# Designing a minibinder for a pRiA4b Orf3-like protein

The target is the plasmid pRiA4b Orf3-like domain-containing protein from Flavobacteriales.

Target sequence: MVIKFRILLDTEKNVFRDIEIEDSQTFEALHYSILDAFEWEADEMASFYASNEDWEKGDEIPLMDIQEEFGPKSLKIMSQIKLSDLINEVGQKYIYVFDFLLMWCFYVDVLEIKAAEEGIDYPQLTMIYGDVPNRTEKAPVDFSGEKDESTLDDEEDNEDDDDFNFDDLINN

Starting binder sequence: QDESLRRRRRRRVYRSLFPHALKKLTLYLLYRNRENGISPEEIVEIVMEVVRKNYGDFLDDVDEDDVEEFIKKVLKKAQ

This is the structural model for those sequences.
């Protein structure tokens, strides 16, 4: 099967790429395909995080397990996990972070799961929208404007914990 | 239409990632510089500079001393 991803770069402008890749490939292959689509060199640390409809951070799939000496068990890394191991449903979501100095975030959305097309070389870039920014010059993270005004989800503003839970991360 | 939702999503995503990203960055700098003899104090300085430059909004909600203490704890645990 082939998975069609939409990869949205988190920036002020709408910048995204659609990639089709065989589900027998690994998350490492997807990592390289994303960076190729955005014309960035694959020379920094990266991680995928499983996510949900609310874009909450879930389980990490790192490119390299630096924490192996610091934790009770090493995580499986991108090269050890096939896309088909975890992805079987349209609408599944991941957050992809590249370069933890600048923290480039990408929203990864599964748009389609379909049979491979004869005569197509995968992975394939199928959509290009917006100009890719210079990867070395990221504007400071700015959530410009005030907090969200009253919307259908007013409790989300009240549930935006300002508490950063640092202590849990020390032991993990 | 969706700018308010986009800003709320972005805020939630970055707030959720921020503590983990600090840990990853700290460990990455320790790993990348493992042969250079970089001191823990130098790593703290580098991480705090990155935080001030790229994550200023989060520092409105979190004391820099708390961020610095977290980084030091990560480094101490890794030793």

Every structure here, and every gain, loss or lack of change in binding, is computed rather than measured.

## The first helix and its neighbors

Could you tell me whether P19Y, K24H and K77M are likely to hurt the starting binder's interaction with the target?

Prediction: Yes, they likely hurt it, so the starting design remains the template, the best design so far on which each step builds. Binder position 24 trades its salt bridge with target E60 for a hydrogen bond, while binder H20 loses its hydrogen bonds to target Y49 and E60. Those losses may outweigh the new packing of Y19 against target L169 and M77 against target I170.

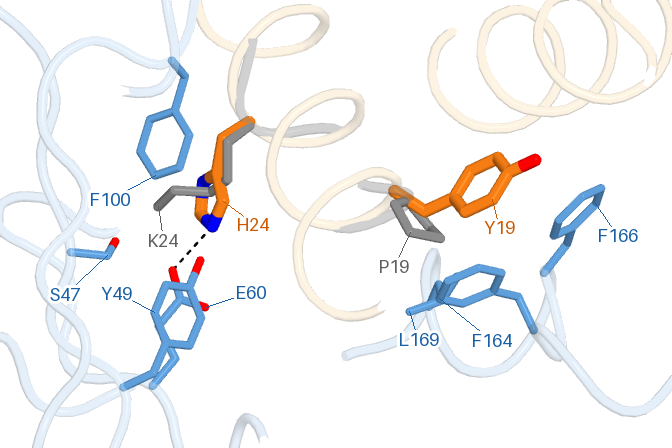
Binder swaps K24H and P19Y, with old side chains in gray, new ones in orange and target residues including E60, F100 and F164 in blue. The close-ups each come from a single predicted structure, whose polar contacts are dashed; the description keeps to bonds found in a majority of the models.

Should I prioritize R10K, S16G and L25V when choosing which binders to make?

Prediction: There is no particular reason to; computed binding is about the same, and the template stays. Binder K10 still touches target D10, though without the salt bridge, and V25 keeps leucine's contacts with target F100 and L101. Position 16 only grazes target K57 either way.

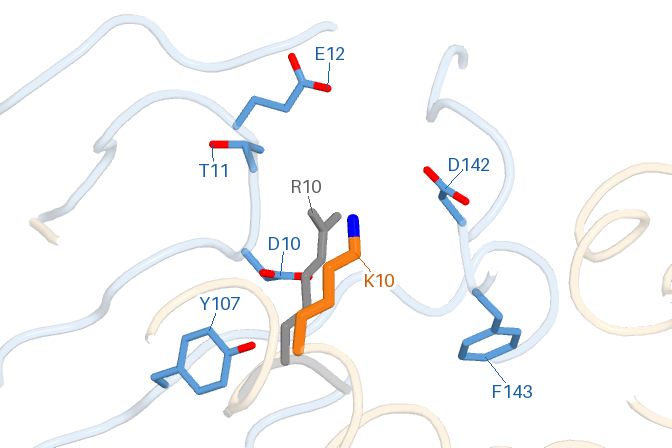
Binder swap R10K beside target D10, Y107 and F143.

Would you expect H20Y and Y55F to help this binder engage the target?

Prediction: No, modelled engagement seems unaffected, and neither swap is kept. Binder Y20 lacks histidine's hydrogen bonds to target Y49 and E60, while F55 adds target F143 to its contacts with M103 and V141. A gain may be offsetting a loss.

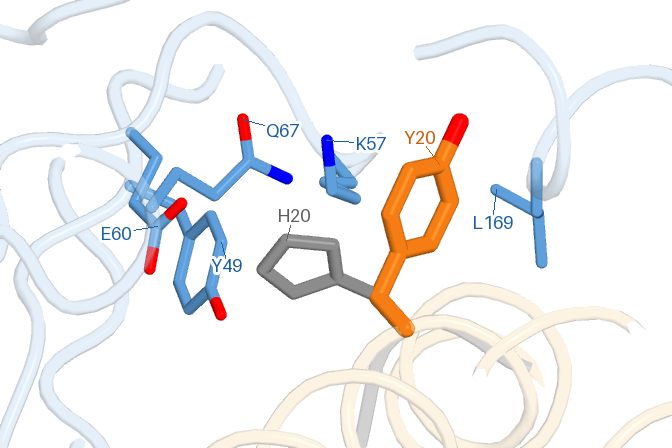
Binder swap H20Y near target Y49, K57 and E60.

## Around the target's K138 to F143 loop

Are N54R, G56P and D61E likely to hurt the interaction?

Prediction: No, they should actually help, and all three enter the template. Binder R54 keeps the backbone hydrogen bond to target V141, and its longer side chain now lies against target L102 and K138 and hydrogen-bonds to the backbone of K138 and A139. Binder E61 settles against target F164, while P56 has no lasting contact. Arginine's reach is a plausible cause, but no swap is isolated.

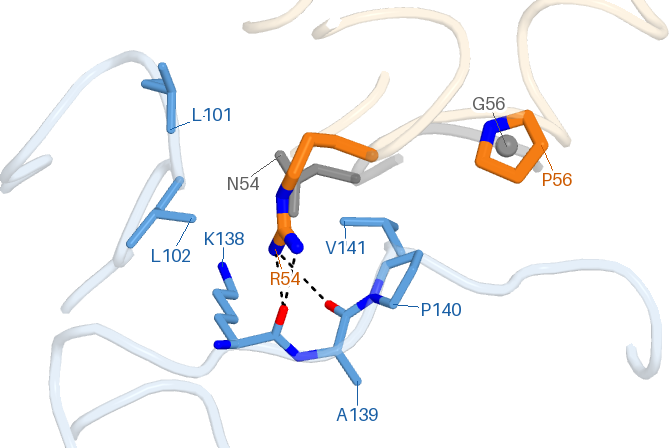
Binder swaps N54R and G56P with target L102, K138, A139 and V141.

Should I give priority to a binder carrying Y14V, R15Q and L27I?

Prediction: No, deprioritize it; predicted binding falls. Binder Y14 hydrogen-bonds to target D10 and K138 and rests against C105, all of which the small valine gives up. Binder Q15 drops arginine's bond to the target's D162 backbone. Closer contact between I27 and target I66 and Q67 apparently does not compensate.

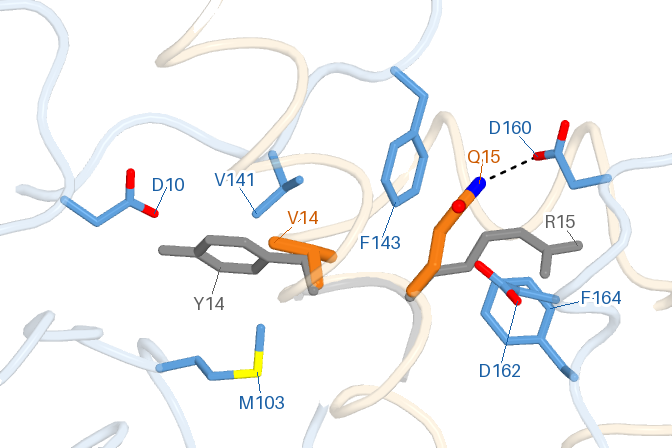
Binder swaps Y14V and R15Q among target D10, M103, F143 and D162.

Would you expect R11G to improve engagement?

Prediction: No, it seems unaffected in the model, so the template keeps R11. Glycine loses most of the packing against target F143, but binder R15 picks up contact with that ring, which may cushion the change.

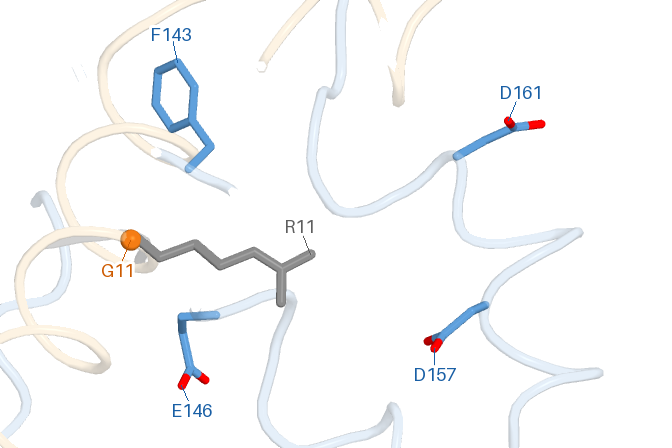
Binder swap R11G near target F143 and E146.

## The target's strands and aromatic tail

Could you let me know whether V13A, P19I and K77E are likely to hurt the interaction?

Prediction: Yes, they are expected to hurt it badly, and they are discarded. Alanine at binder position 13 loses valine's packing against target I95 and Y107. Binder I19 leaves target F164 for L169 and I170 while retaining F166, and E77 has no stable partner. The whole binder shifts, suggesting that the lost nonpolar contacts help to seat it.

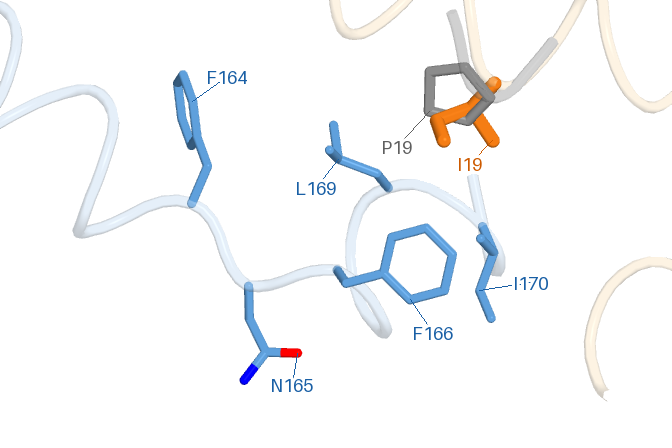
Binder swap P19I beside target F164, F166, L169 and I170.

## The binder's periphery

Should I prioritize D66Q?

Prediction: There is no particular reason to; predicted binding is essentially unchanged, and D66 stays. Neither side chain at this position in the binder's fourth helix holds a contact with the target, which may be why removing the charge matters little.

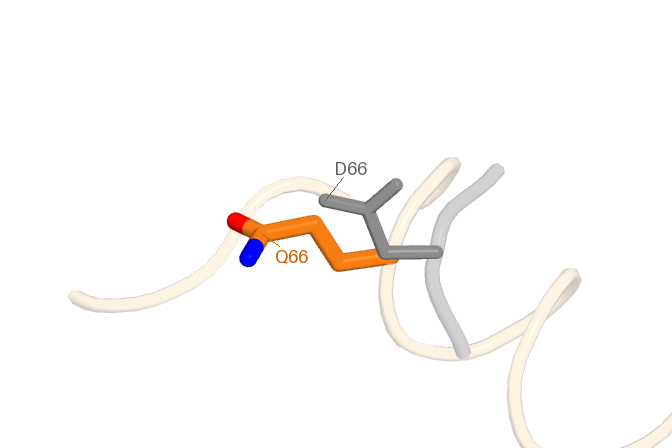
Binder swap D66Q, with no target residue near enough to be drawn.

Would you expect Y31F to help the binder engage?

Prediction: No, computed engagement seems unaffected, and the template is retained. Binder Y31 only brushes target I66 in this template, and phenylalanine makes no persistent contact, so the hydroxyl appears to contribute little.

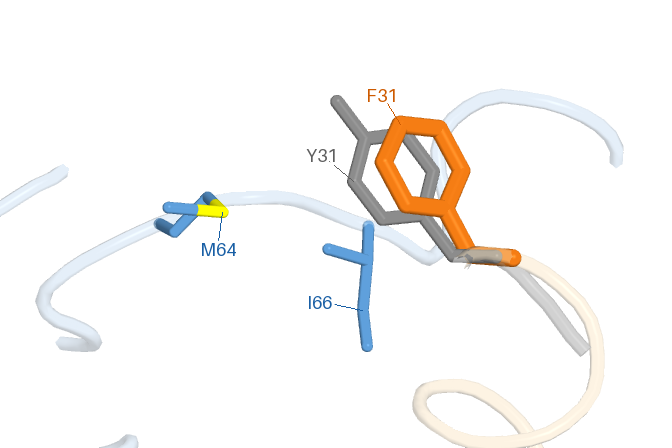
Binder swap Y31F near target M64 and I66.

## The binding face of the first helix

Are V13L and F58V likely to hurt the interaction with the target?

Prediction: No, they should actually help, and both join the template. Binder L13 keeps the contacts with target I95 and Y107 and also reaches K57. In the third helix, V58 still meets target F143 and F164, and binder F18 now touches F143 too. Alongside the alanine result, this suggests that position 13 benefits from nonpolar bulk, though neither step changes it alone.

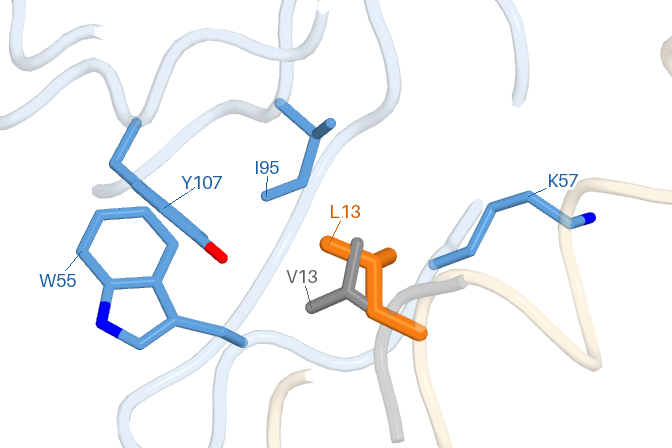
Binder swap V13L among target W55, K57, I95 and Y107.

Should I prioritize K24V when choosing what to make?

Prediction: Yes, prioritize it; predicted binding rises, and this becomes the template. Valine gives up lysine's salt bridge with target E60 and its contact with M45, but stays against F100. Further along the helix, binder L25 meets target L101, Y28 meets target M64, and R32 forms a salt bridge with target E44. This lone swap earns the credit, perhaps because a compact nonpolar side chain lets the helix settle better.

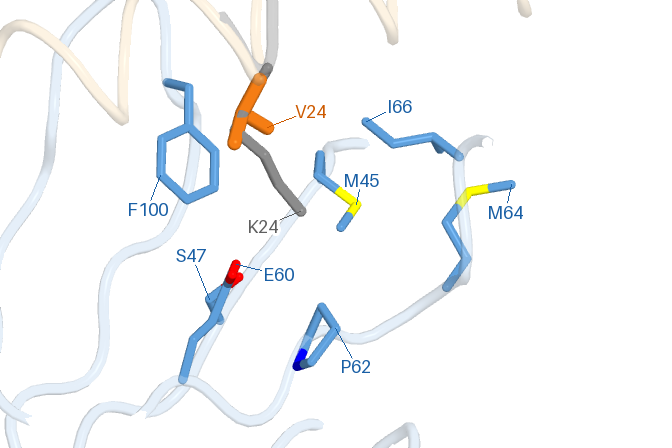
Binder swap K24V beside target M45, E60 and F100.

Would you expect R10Y and R15Q to help this binder engage the target?

Prediction: No, they should hinder engagement severely, so both arginines stay. Binder Y10 abandons the salt bridge with target D10 for contacts with W55 and Y107. Binder Q15 still touches target F164 but loses the hydrogen bonds to the backbone of F143 and D162. Long, positive side chains probably suit these acidic surroundings better.

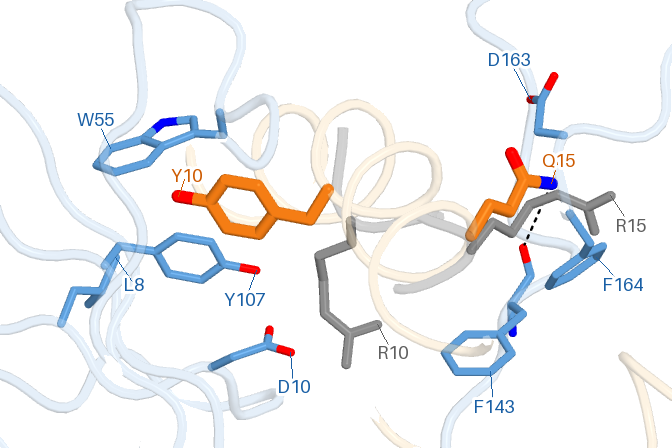
Binder swaps R15Q and R10Y with target D10, W55, Y107 and F164.

Could you tell me whether R10Y paired with H20D is likely to hurt the interaction?

Prediction: Yes, it likely does, and the template stands. The salt bridge with target D10 disappears again, with binder Y10 now lying against target V141. Binder D20 gains a salt bridge with target K57, but puts a negative charge beside target E60, where histidine makes a hydrogen bond. Either swap could be responsible.

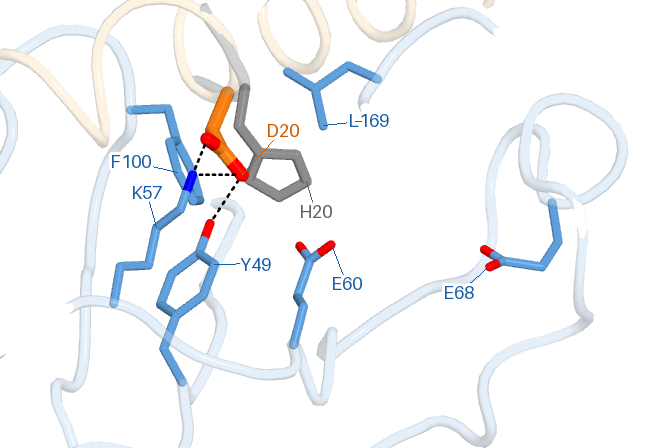
Binder swap H20D near target Y49, K57 and E60.

## The target's M45, M64 and I66 patch

Should I prioritize L27Y together with Y28N?

Prediction: No, deprioritize the pair; computed binding falls sharply. The ring of binder Y28 lies against target M45 and M64, whereas the short, polar asparagine scarcely reaches M45. Binder Y27 keeps target I66 and adds F70. Uncovering the methionines is a plausible cause, although the larger residue at 27 may share the blame.

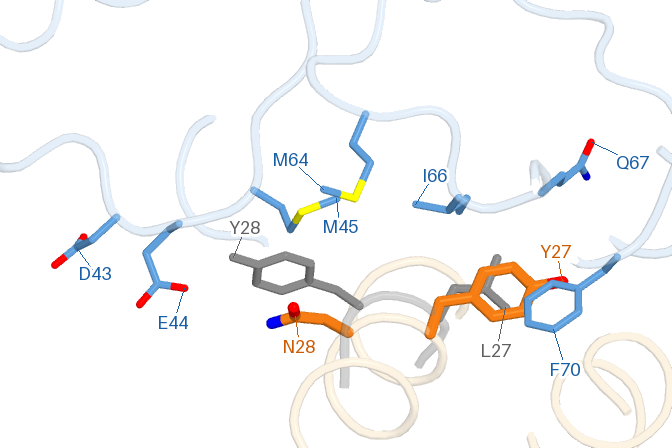
Binder swaps L27Y and Y28N beside target M45, M64, I66 and F70.

## The center of the interface

Would you expect R7Q and F18V to help engagement?

Prediction: No, they should hinder it, and neither is kept. Binder F18 spans target F143, F164 and F166, while valine reaches only F143. Binder R7 has just a glancing contact with target E146 to lose, so the missing aromatic ring is the likelier explanation.

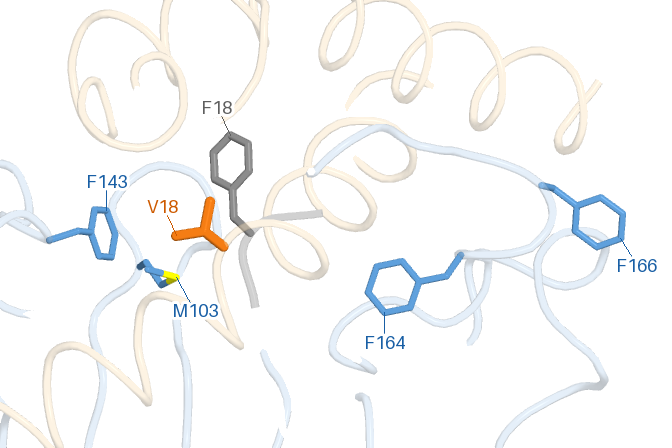
Binder swap F18V among target F143, F164 and F166.

Is F18V combined with R6G likely to hurt the interaction?

Prediction: Yes, it likely hurts, leaving the template as it is. This time binder V18 retains only target F164, and G6 loses arginine's hydrogen bond to the target's T11 backbone. A decline with different partner swaps strengthens the inference that valine is too small for this aromatic cluster.

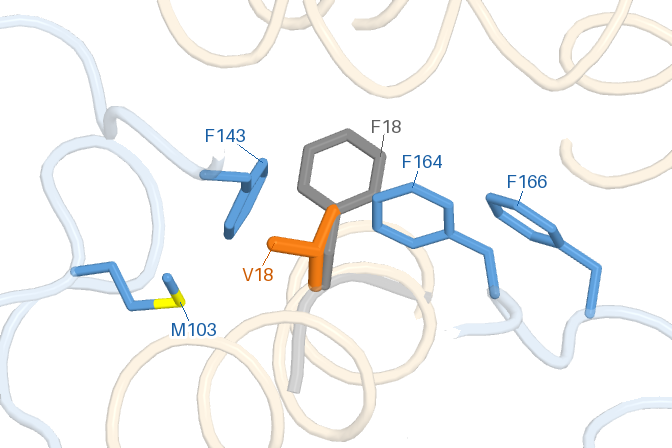
Binder swap F18V with target M103, F143, F164 and F166.

Should I prioritize H20D on its own?

Prediction: No, deprioritize it; modelled binding falls. Aspartate keeps the hydrogen bond to target Y49 and pairs with target K57, but again sits close to the negative E60. Since tyrosine earlier gives up histidine's hydrogen bonds with little net effect, albeit alongside another swap, charge repulsion may matter more than the lost bond to E60.

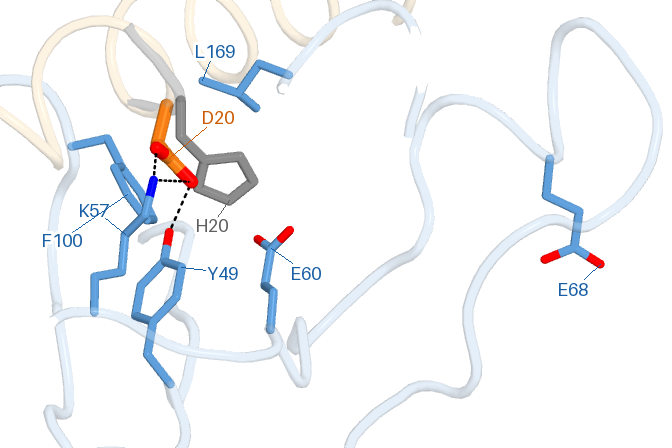
Binder swap H20D beside target Y49, K57, E60 and L169.

## What this target wants from a binder

The best design is the template produced by the K24V step. It carries V13L, K24V, N54R, G56P, F58V and D61E, is predicted to be far better than the start, and has a confidently modelled interface.

Final binder sequence: QDESLRRRRRRRLYRSLFPHALKVLTLYLLYRNRENGISPEEIVEIVMEVVRKRYPDVLDEVDEDDVEEFIKKVLKKAQ

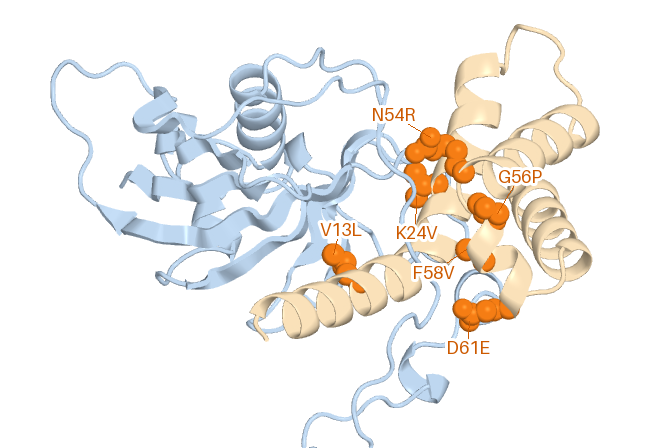
The whole final complex, with the target in pale blue, the binder in pale orange and side chains that differ from the start as orange spheres.

The predictions favor a first helix with well-fitted nonpolar and aromatic side chains: leucine at 13 against target I95 and Y107, tyrosine at 14 bonding to target D10 and K138, phenylalanine at 18 among the target's phenylalanines, compact valine at 24 against target F100, and tyrosine at 28 over target M45 and M64. Around these, they favor arginines at binder positions 10, 15 and 54 to reach acidic groups or exposed backbone, and histidine at 20 beside target Y49 and E60. Binder V58 and E61 help cover target F164.

They disfavor aspartate at binder position 20, and combinations that shrink 13, 14, 18 or 28 or put tyrosine at 10, while the swaps tried at 11, 31 and 66 make little difference. Among the gains and losses, only K24V and H20D are tested alone, so the other preferences remain inferences from grouped swaps.